The most distinctive thing about this site is a single glutamate on a helix, which a whole stretch of the binder's CDR2 loop reaches for. The target is the small subunit of molybdopterin converting factor from Peptococcaceae, and the binder is a nanobody. Structures and outcomes alike are model predictions: plausible, but not measured.

Target sequence: MTVKIQVKFFAQLAIQTGCRSCTLEVPNNFYQAIEVIGARFNLPAKEKLGTYYSILINGKGYSYGLADNYELKDEDTLAFVPILSGG
Starting nanobody: QVQLVESGGGVVQTGDSLMLSCTVSGHTSSILYDGWFRQTPRKQREFVAAIGAIFGITIYGNSVKGRFTVSRDNAKNMVYLRMNSLKPEDTAVYFCAVQTNLGAISRDPSSYNYWGQGTQVTVSS

A model of the two together, with the target as the first chain:
Amino acid sequence: MTVKIQVKFFAQLAIQTGCRSCTLEVPNNFYQAIEVIGARFNLPAKEKLGTYYSILINGKGYSYGLADNYELKDEDTLAFVPILSGG
Amino acid sequence: QVQLVESGGGVVQTGDSLMLSCTVSGHTSSILYDGWFRQTPRKQREFVAAIGAIFGITIYGNSVKGRFTVSRDNAKNMVYLRMNSLKPEDTAVYFCAVQTNLGAISRDPSSYNYWGQGTQVTVSS
């Protein structure tokens, strides 16, 4: 099952991906969706989620409180924000 | 373009553990999922497990969840399947496969573009 979402990349991620804001069809499972996004935009392979950037769902951080089976809905926004050392 | 070679199959007893390896080479930057499937002579290929190439998100078939673990070593381009608490029903040829098609269903064998030749696992009573 897939949903149509908006993907946003901030700062140097926007430059690297060529997508400040793009619409993309992804699996509705959040964790599967980020794998598709990572592959679509050639993000570097990560050993741990969140090491190099934060992921926001409709402006809210994913790192805490998300269920393993969290389902995205049509028109949700996923934002990828680089983690800045020291601020 | 992507080449896959499985290893580690063999004959084991019920309750044993076994680890399969898959060496992945070629054009690996296009991989979405590395998957494991298994097949017996008279059945369709069954999804076993998959791991995402970017974030390492794992997916398990219902019959193996809790017993099997898929993992990936990005530095070595190796994918592993650790199989614990093996049962006679786990007897099959195990295939490593790669999905490159974005948005496809990762549990569906038709979504996987490249396949290894398989390794036999036999679990005795």

Numbering runs sequentially along each chain. The glutamate is E35 of the target. In the starting design, the backbone of binder residues 53 to 57 hydrogen-bonded to it. Around it, binder F55 packed against target I34, E35, L49 and Y53, I54 against G38 and A39, and I57 against Y31, E35 and L49. From CDR1, L32 and Y33 also leaned on E35, while L102 in CDR3 met R40. Each design below was compared with the working design, meaning the best so far.

The first design made two CDR2 swaps, F55→T and G56→P. It was predicted to weaken binding sharply, so the working design stayed as it was. F55 had filled the space by I34, L49 and Y53, and G56 had offered its backbone to E35. The model gave no trustworthy placement for the new residues. Threonine is small and polar, so it probably could not replace the phenylalanine's greasy bulk.

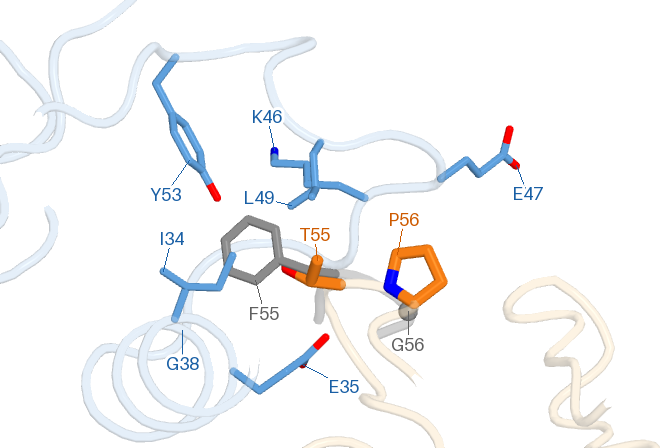
Close-up of F55→T and G56→P, laid onto the earlier design's pose, with target residues including I34, E35 and L49; old side chains are gray, new ones orange and the target's blue. Here and below, any dashes link polar atoms that lie close in one sampled model; the text counts only contacts that most of the models share.

Next came G52→L with I59→T, also in CDR2. The pair was computed to be strongly unfavorable and was dropped. G52 had only grazed target E35, and I59 had packed on Q32. The new contacts could not be read with any confidence. One likely problem is size: leucine puts a bulky side chain where glycine had none.

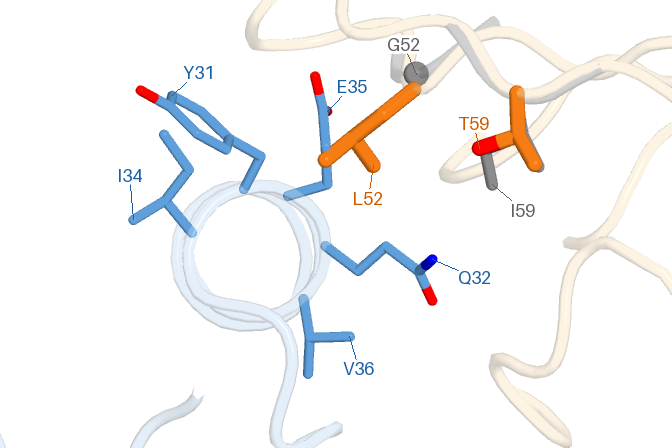
Close-up of G52→L and I59→T, laid onto the earlier design's pose, near target Y31, Q32 and E35.

A triple swap followed: S29→G in CDR1, plus G52→D and I57→R in CDR2. Computed binding went down by a wide margin, and the working design was kept. S29 had made only marginal contact with target N42, but I57 had sat snugly against Y31, E35 and L49. Arginine is much longer than isoleucine and carries a charge, so it may not have fitted there. Again, the modelled placement was too uncertain to check.

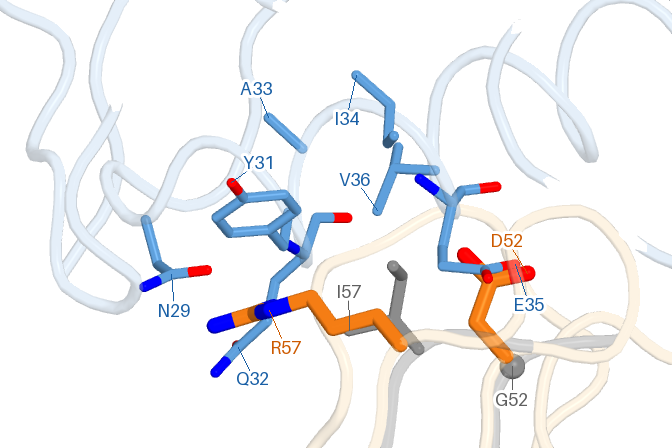
Close-up of G52→D and I57→R, laid onto the earlier design's pose, near target Y31, I34 and E35.

The next design combined L32→I in CDR1 with I54→L and G56→Y in CDR2. It was far superior by the score and became the working design. I32 now packed on V36 and A39 instead of E35 and V36. L54 kept its backbone bonds to E35 and K46, and touched A45 in place of A39. Y56 kept the backbone bond to E35 while its side chain packed on and hydrogen-bonded to E47. In CDR3, L102 gained A39, A104 gained P27, and I105 gained a backbone bond to Q32. The tyrosine plausibly helped by supplying a side chain where glycine had none, but the three swaps were not separated.

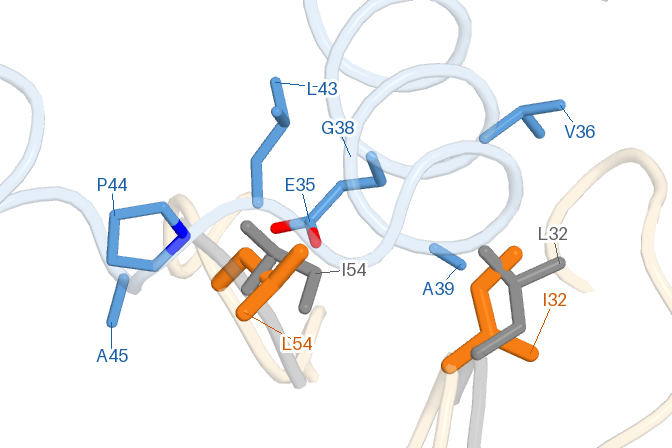
Close-up of L32→I and I54→L, near target E35, V36, G38, A39 and A45.

F55→W and I105→T were tried together next, and the pair was predicted to diminish binding greatly. It was not carried forward. F55 now packed on I34, E35, K46 and L49, and I105 lay against Q32. Tryptophan is aromatic too, but larger, so it may have been too big for the space. The model did not settle on a pose that would confirm this.

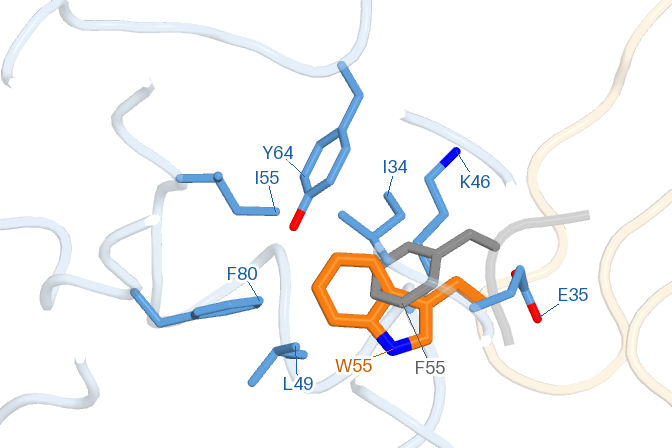
Close-up of F55→W, near target I34, E35, K46 and L49.

Then came I31→T in CDR1 with L102→I and G103→R in CDR3. This design was far inferior by the score, and the working design stood. The contacts don't explain why. Residue 31 had no steady contact before or after, I102 still packed on A39 and R40, and residue 103 stayed at the margin, near V36.

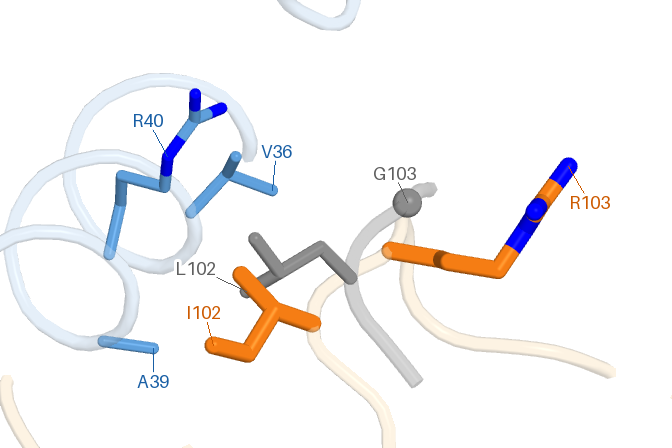
Close-up of L102→I and G103→R, near target V36, A39 and R40.

F55→L was paired with Y56→H in the next design, which was computed to be heavily unfavorable and set aside. Leucine is greasy but has no aromatic ring, which may matter beside I34 and L49. Y56 had been holding E47, and no reliable picture emerged of what H56 did instead. The two swaps can't be told apart.

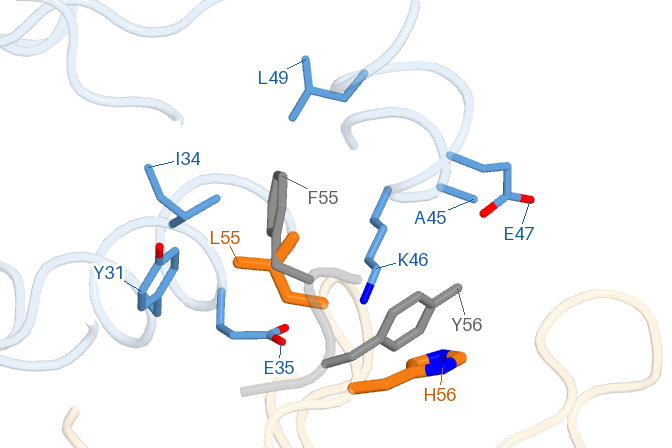
Close-up of F55→L and Y56→H, near target I34, E35, E47 and L49.

F55→L returned alongside A53→Q and L102→W. Computed binding fell steeply, and nothing was carried forward. A53 had given E35 a backbone bond, and L102 had packed on A39 and R40. Tryptophan is much bulkier than leucine, so crowding near A39 is a fair guess, though the predicted pose was too shaky to show it.

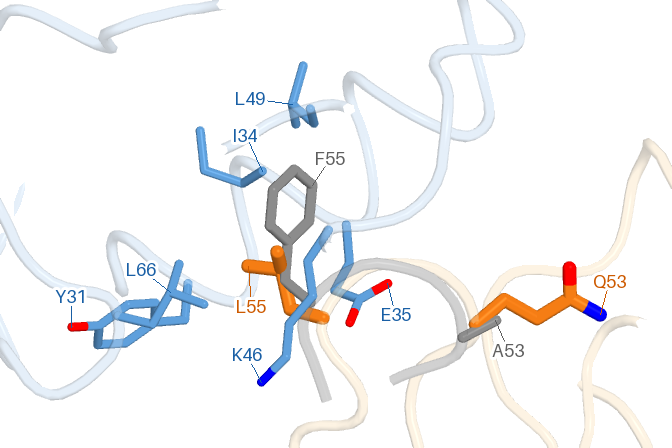
Close-up of A53→Q and F55→L, near target I34, E35, K46 and L49.

The next set was Y33→A, F55→K and Y56→D. It was predicted to weaken binding severely, leaving the working design in place. Y33 had packed on E35, and Y56 on E47. Aspartate at 56 would put a negative charge near those two glutamates, and like charges repel. That may be part of the story, but the swaps came together and their new contacts were unclear.

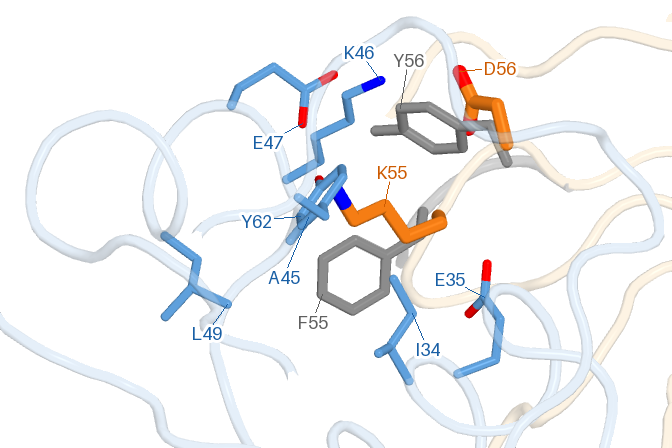
Close-up of F55→K and Y56→D, laid onto the earlier design's pose, near target I34, E35, K46 and E47.

After that came I57→T in CDR2 with G103→R and S111→D in CDR3. The design was predicted to strengthen binding, by a clear but not huge step, and became the working design. I57 had packed on Y31 and E35. T57 kept that packing, and its side chain also hydrogen-bonded to the backbone of Y31 and to E35, while its own backbone bonded to E35. A53 lost its backbone bond to E35. Threonine's polar group probably suits this spot better than a purely greasy side chain. R103 only skirted P27 and V36, as G103 had, and residue 111 touched nothing steadily, so their share is unknown.

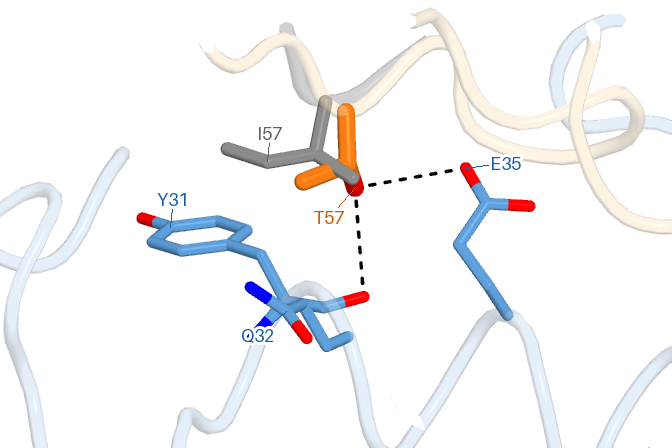
Close-up of I57→T, near target Y31, Q32 and E35.

G52→A, F55→P and L102→I were swapped in next. The result was far inferior by the score, and the working design was retained. F55 had still been packed among I34, E35, K46 and L49. Proline has no aromatic ring and is smaller, so it likely filled that space poorly. No dependable pose was available for any of the three.

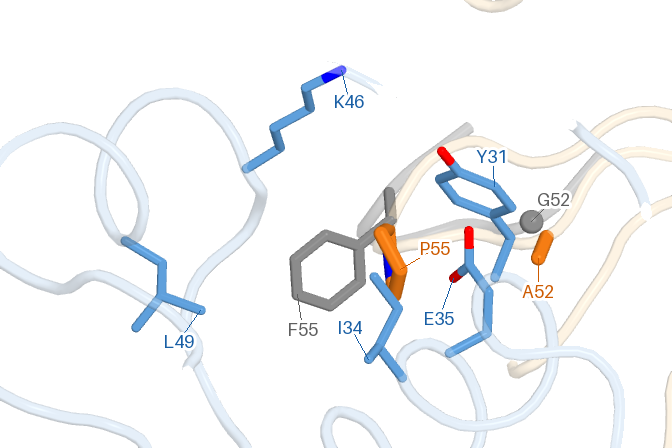
Close-up of G52→A and F55→P, laid onto the earlier design's pose, near target Y31, I34, E35 and L49.

Another triple paired F55→S and I59→T with A104→F in CDR3. It was computed to be very unfavorable and went no further. Serine is small and polar, a poor stand-in for phenylalanine beside I34 and L49. I59 had only brushed Q32 and A104 had packed on P27, and where their replacements went is uncertain.

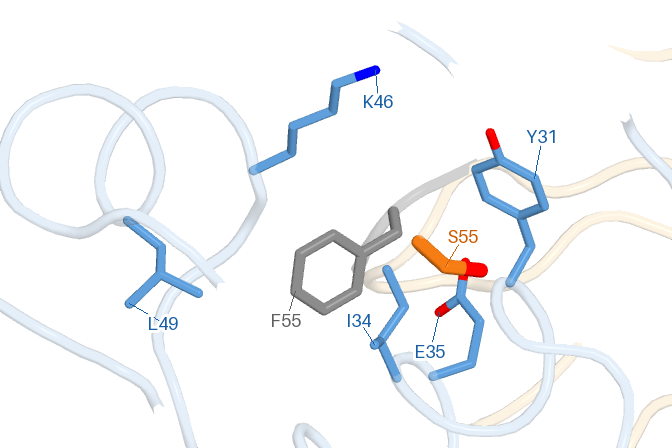
Close-up of F55→S, laid onto the earlier design's pose, near target I34, E35, K46 and L49.

T57→V was then combined with L102→F and R103→K. Computed binding went down plainly, though not drastically, and the working design held. V57 still packed on Y31 and E35 but lost every hydrogen bond T57 had made. Valine is close to threonine in size but has no polar group, which fits the drop. F102 actually gained contact with V36, K103 stayed marginal, and A53 regained its backbone bond to E35.

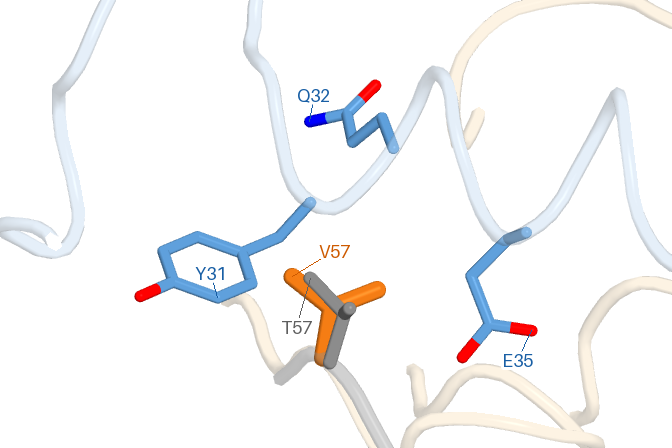
Close-up of T57→V, near target Y31, Q32 and E35.

The next design held Y33→G in CDR1 and N101→K in CDR3. It was predicted to boost binding, again by a clear step, and became the working design. The contacts don't explain it: Y33 gave up its packing on E35, G33 touched nothing steadily, and residue 101 had no steady contact either way. Which swap helped is unknown.

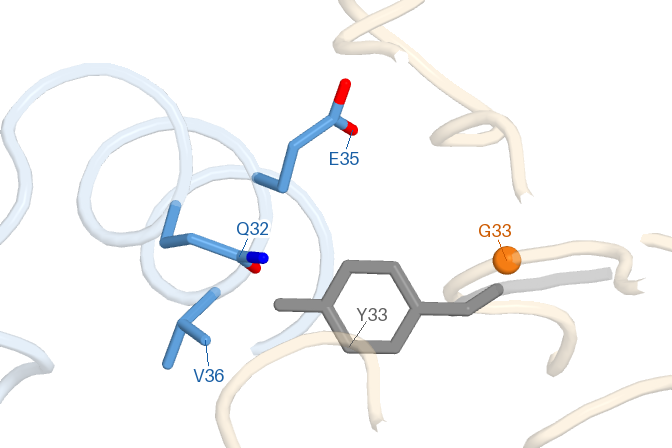
Close-up of Y33→G, near target Q32, E35 and V36.

G52→I, L54→F and Y56→K came next, and together they were predicted to weaken binding badly. The working design was unchanged. L54 had packed on G38 and A45, and Y56 on K46 and E47. Lysine at 56 would bring a positive charge close to the target's K46, a possible source of repulsion. The modelled pose was too doubtful to say more.

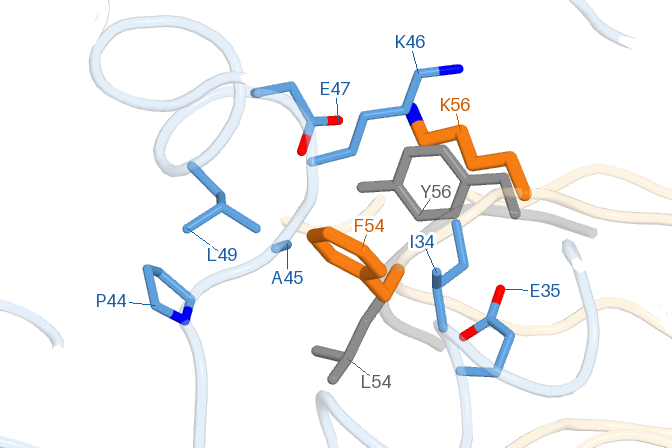
Close-up of L54→F and Y56→K, laid onto the earlier design's pose, near target E35, A45, K46 and E47.

I32→T, I59→F and I105→M followed, one swap in each CDR. The set was far inferior by the score and was rejected. I32 had packed on A39, and I105 had packed on Q32 and E35 with a backbone bond to Q32. Threonine is more polar than isoleucine, so it probably suited A39 less well. The new contacts could not be trusted.

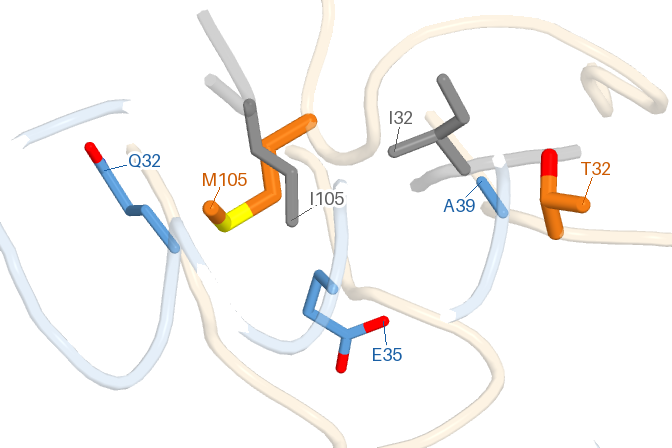
Close-up of I32→T and I105→M, near target Q32, E35 and A39.

One more design took D34→N, Y56→G and T57→S. It was computed to be markedly unfavorable, so the working design remained. G56 kept its backbone bond to E35 but lost K46 and E47, as expected for a residue with no side chain. S57 still bonded to E35 but no longer to the backbone of Y31. Residue 34 had no steady contact in either version.

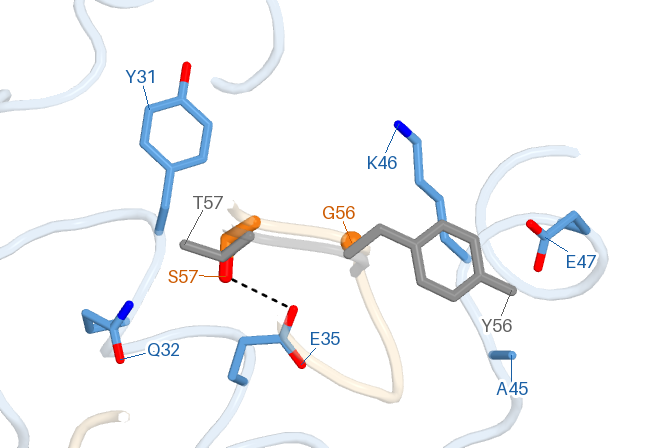
Close-up of Y56→G and T57→S, near target Y31, E35, K46 and E47.

That leaves the Y33→G, N101→K design as the overall best, carrying L32→I, I54→L, G56→Y, I57→T, G103→R and S111→D from earlier rounds. Its binding is predicted to be far stronger than the starting design's.

Final sequence: QVQLVESGGGVVQTGDSLMLSCTVSGHTSSIIGDGWFRQTPRKQREFVAAIGALFYTTIYGNSVKGRFTVSRDNAKNMVYLRMNSLKPEDTAVYFCAVQTKLRAISRDPSDYNYWGQGTQVTVSS

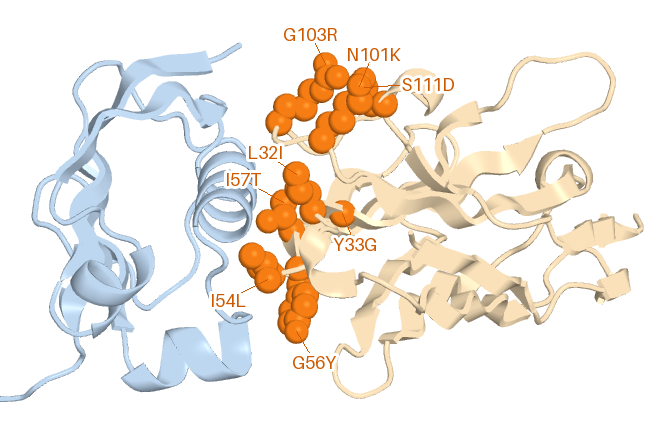
The whole final complex, with the target in pale blue, the binder in pale orange and the side chains that differ from the start as orange spheres.

So what does this target want? The predictions favor a CDR2 loop that runs its backbone along E35 and places a suitable side chain at each step. Position 55 wants phenylalanine, against I34, E35 and L49: smaller, charged and larger replacements all came out far worse, though always alongside other swaps. Position 56 favors tyrosine, which reaches K46 and E47; histidine, aspartate, lysine and glycine all sat in losing sets. At 57, a side chain that is compact and can hydrogen-bond looks best, and threonine did better than isoleucine, valine, serine or arginine, again with company each time. Leucine at 54 suits G38 and A45.

Elsewhere, keep I32 near A39, L102 near A39 and R40, and I105 on Q32 and E35. Keep glycine at 52, since every side chain tried there was in a design that fell sharply. Position 33 doesn't seem to need its tyrosine, although alanine there was in a losing set. Avoid bulk at 52, negative charge at 56, and anything but phenylalanine at 55. The gains credited to residues 101, 103 and 111 can't be separated from their partners, so treat those as open questions.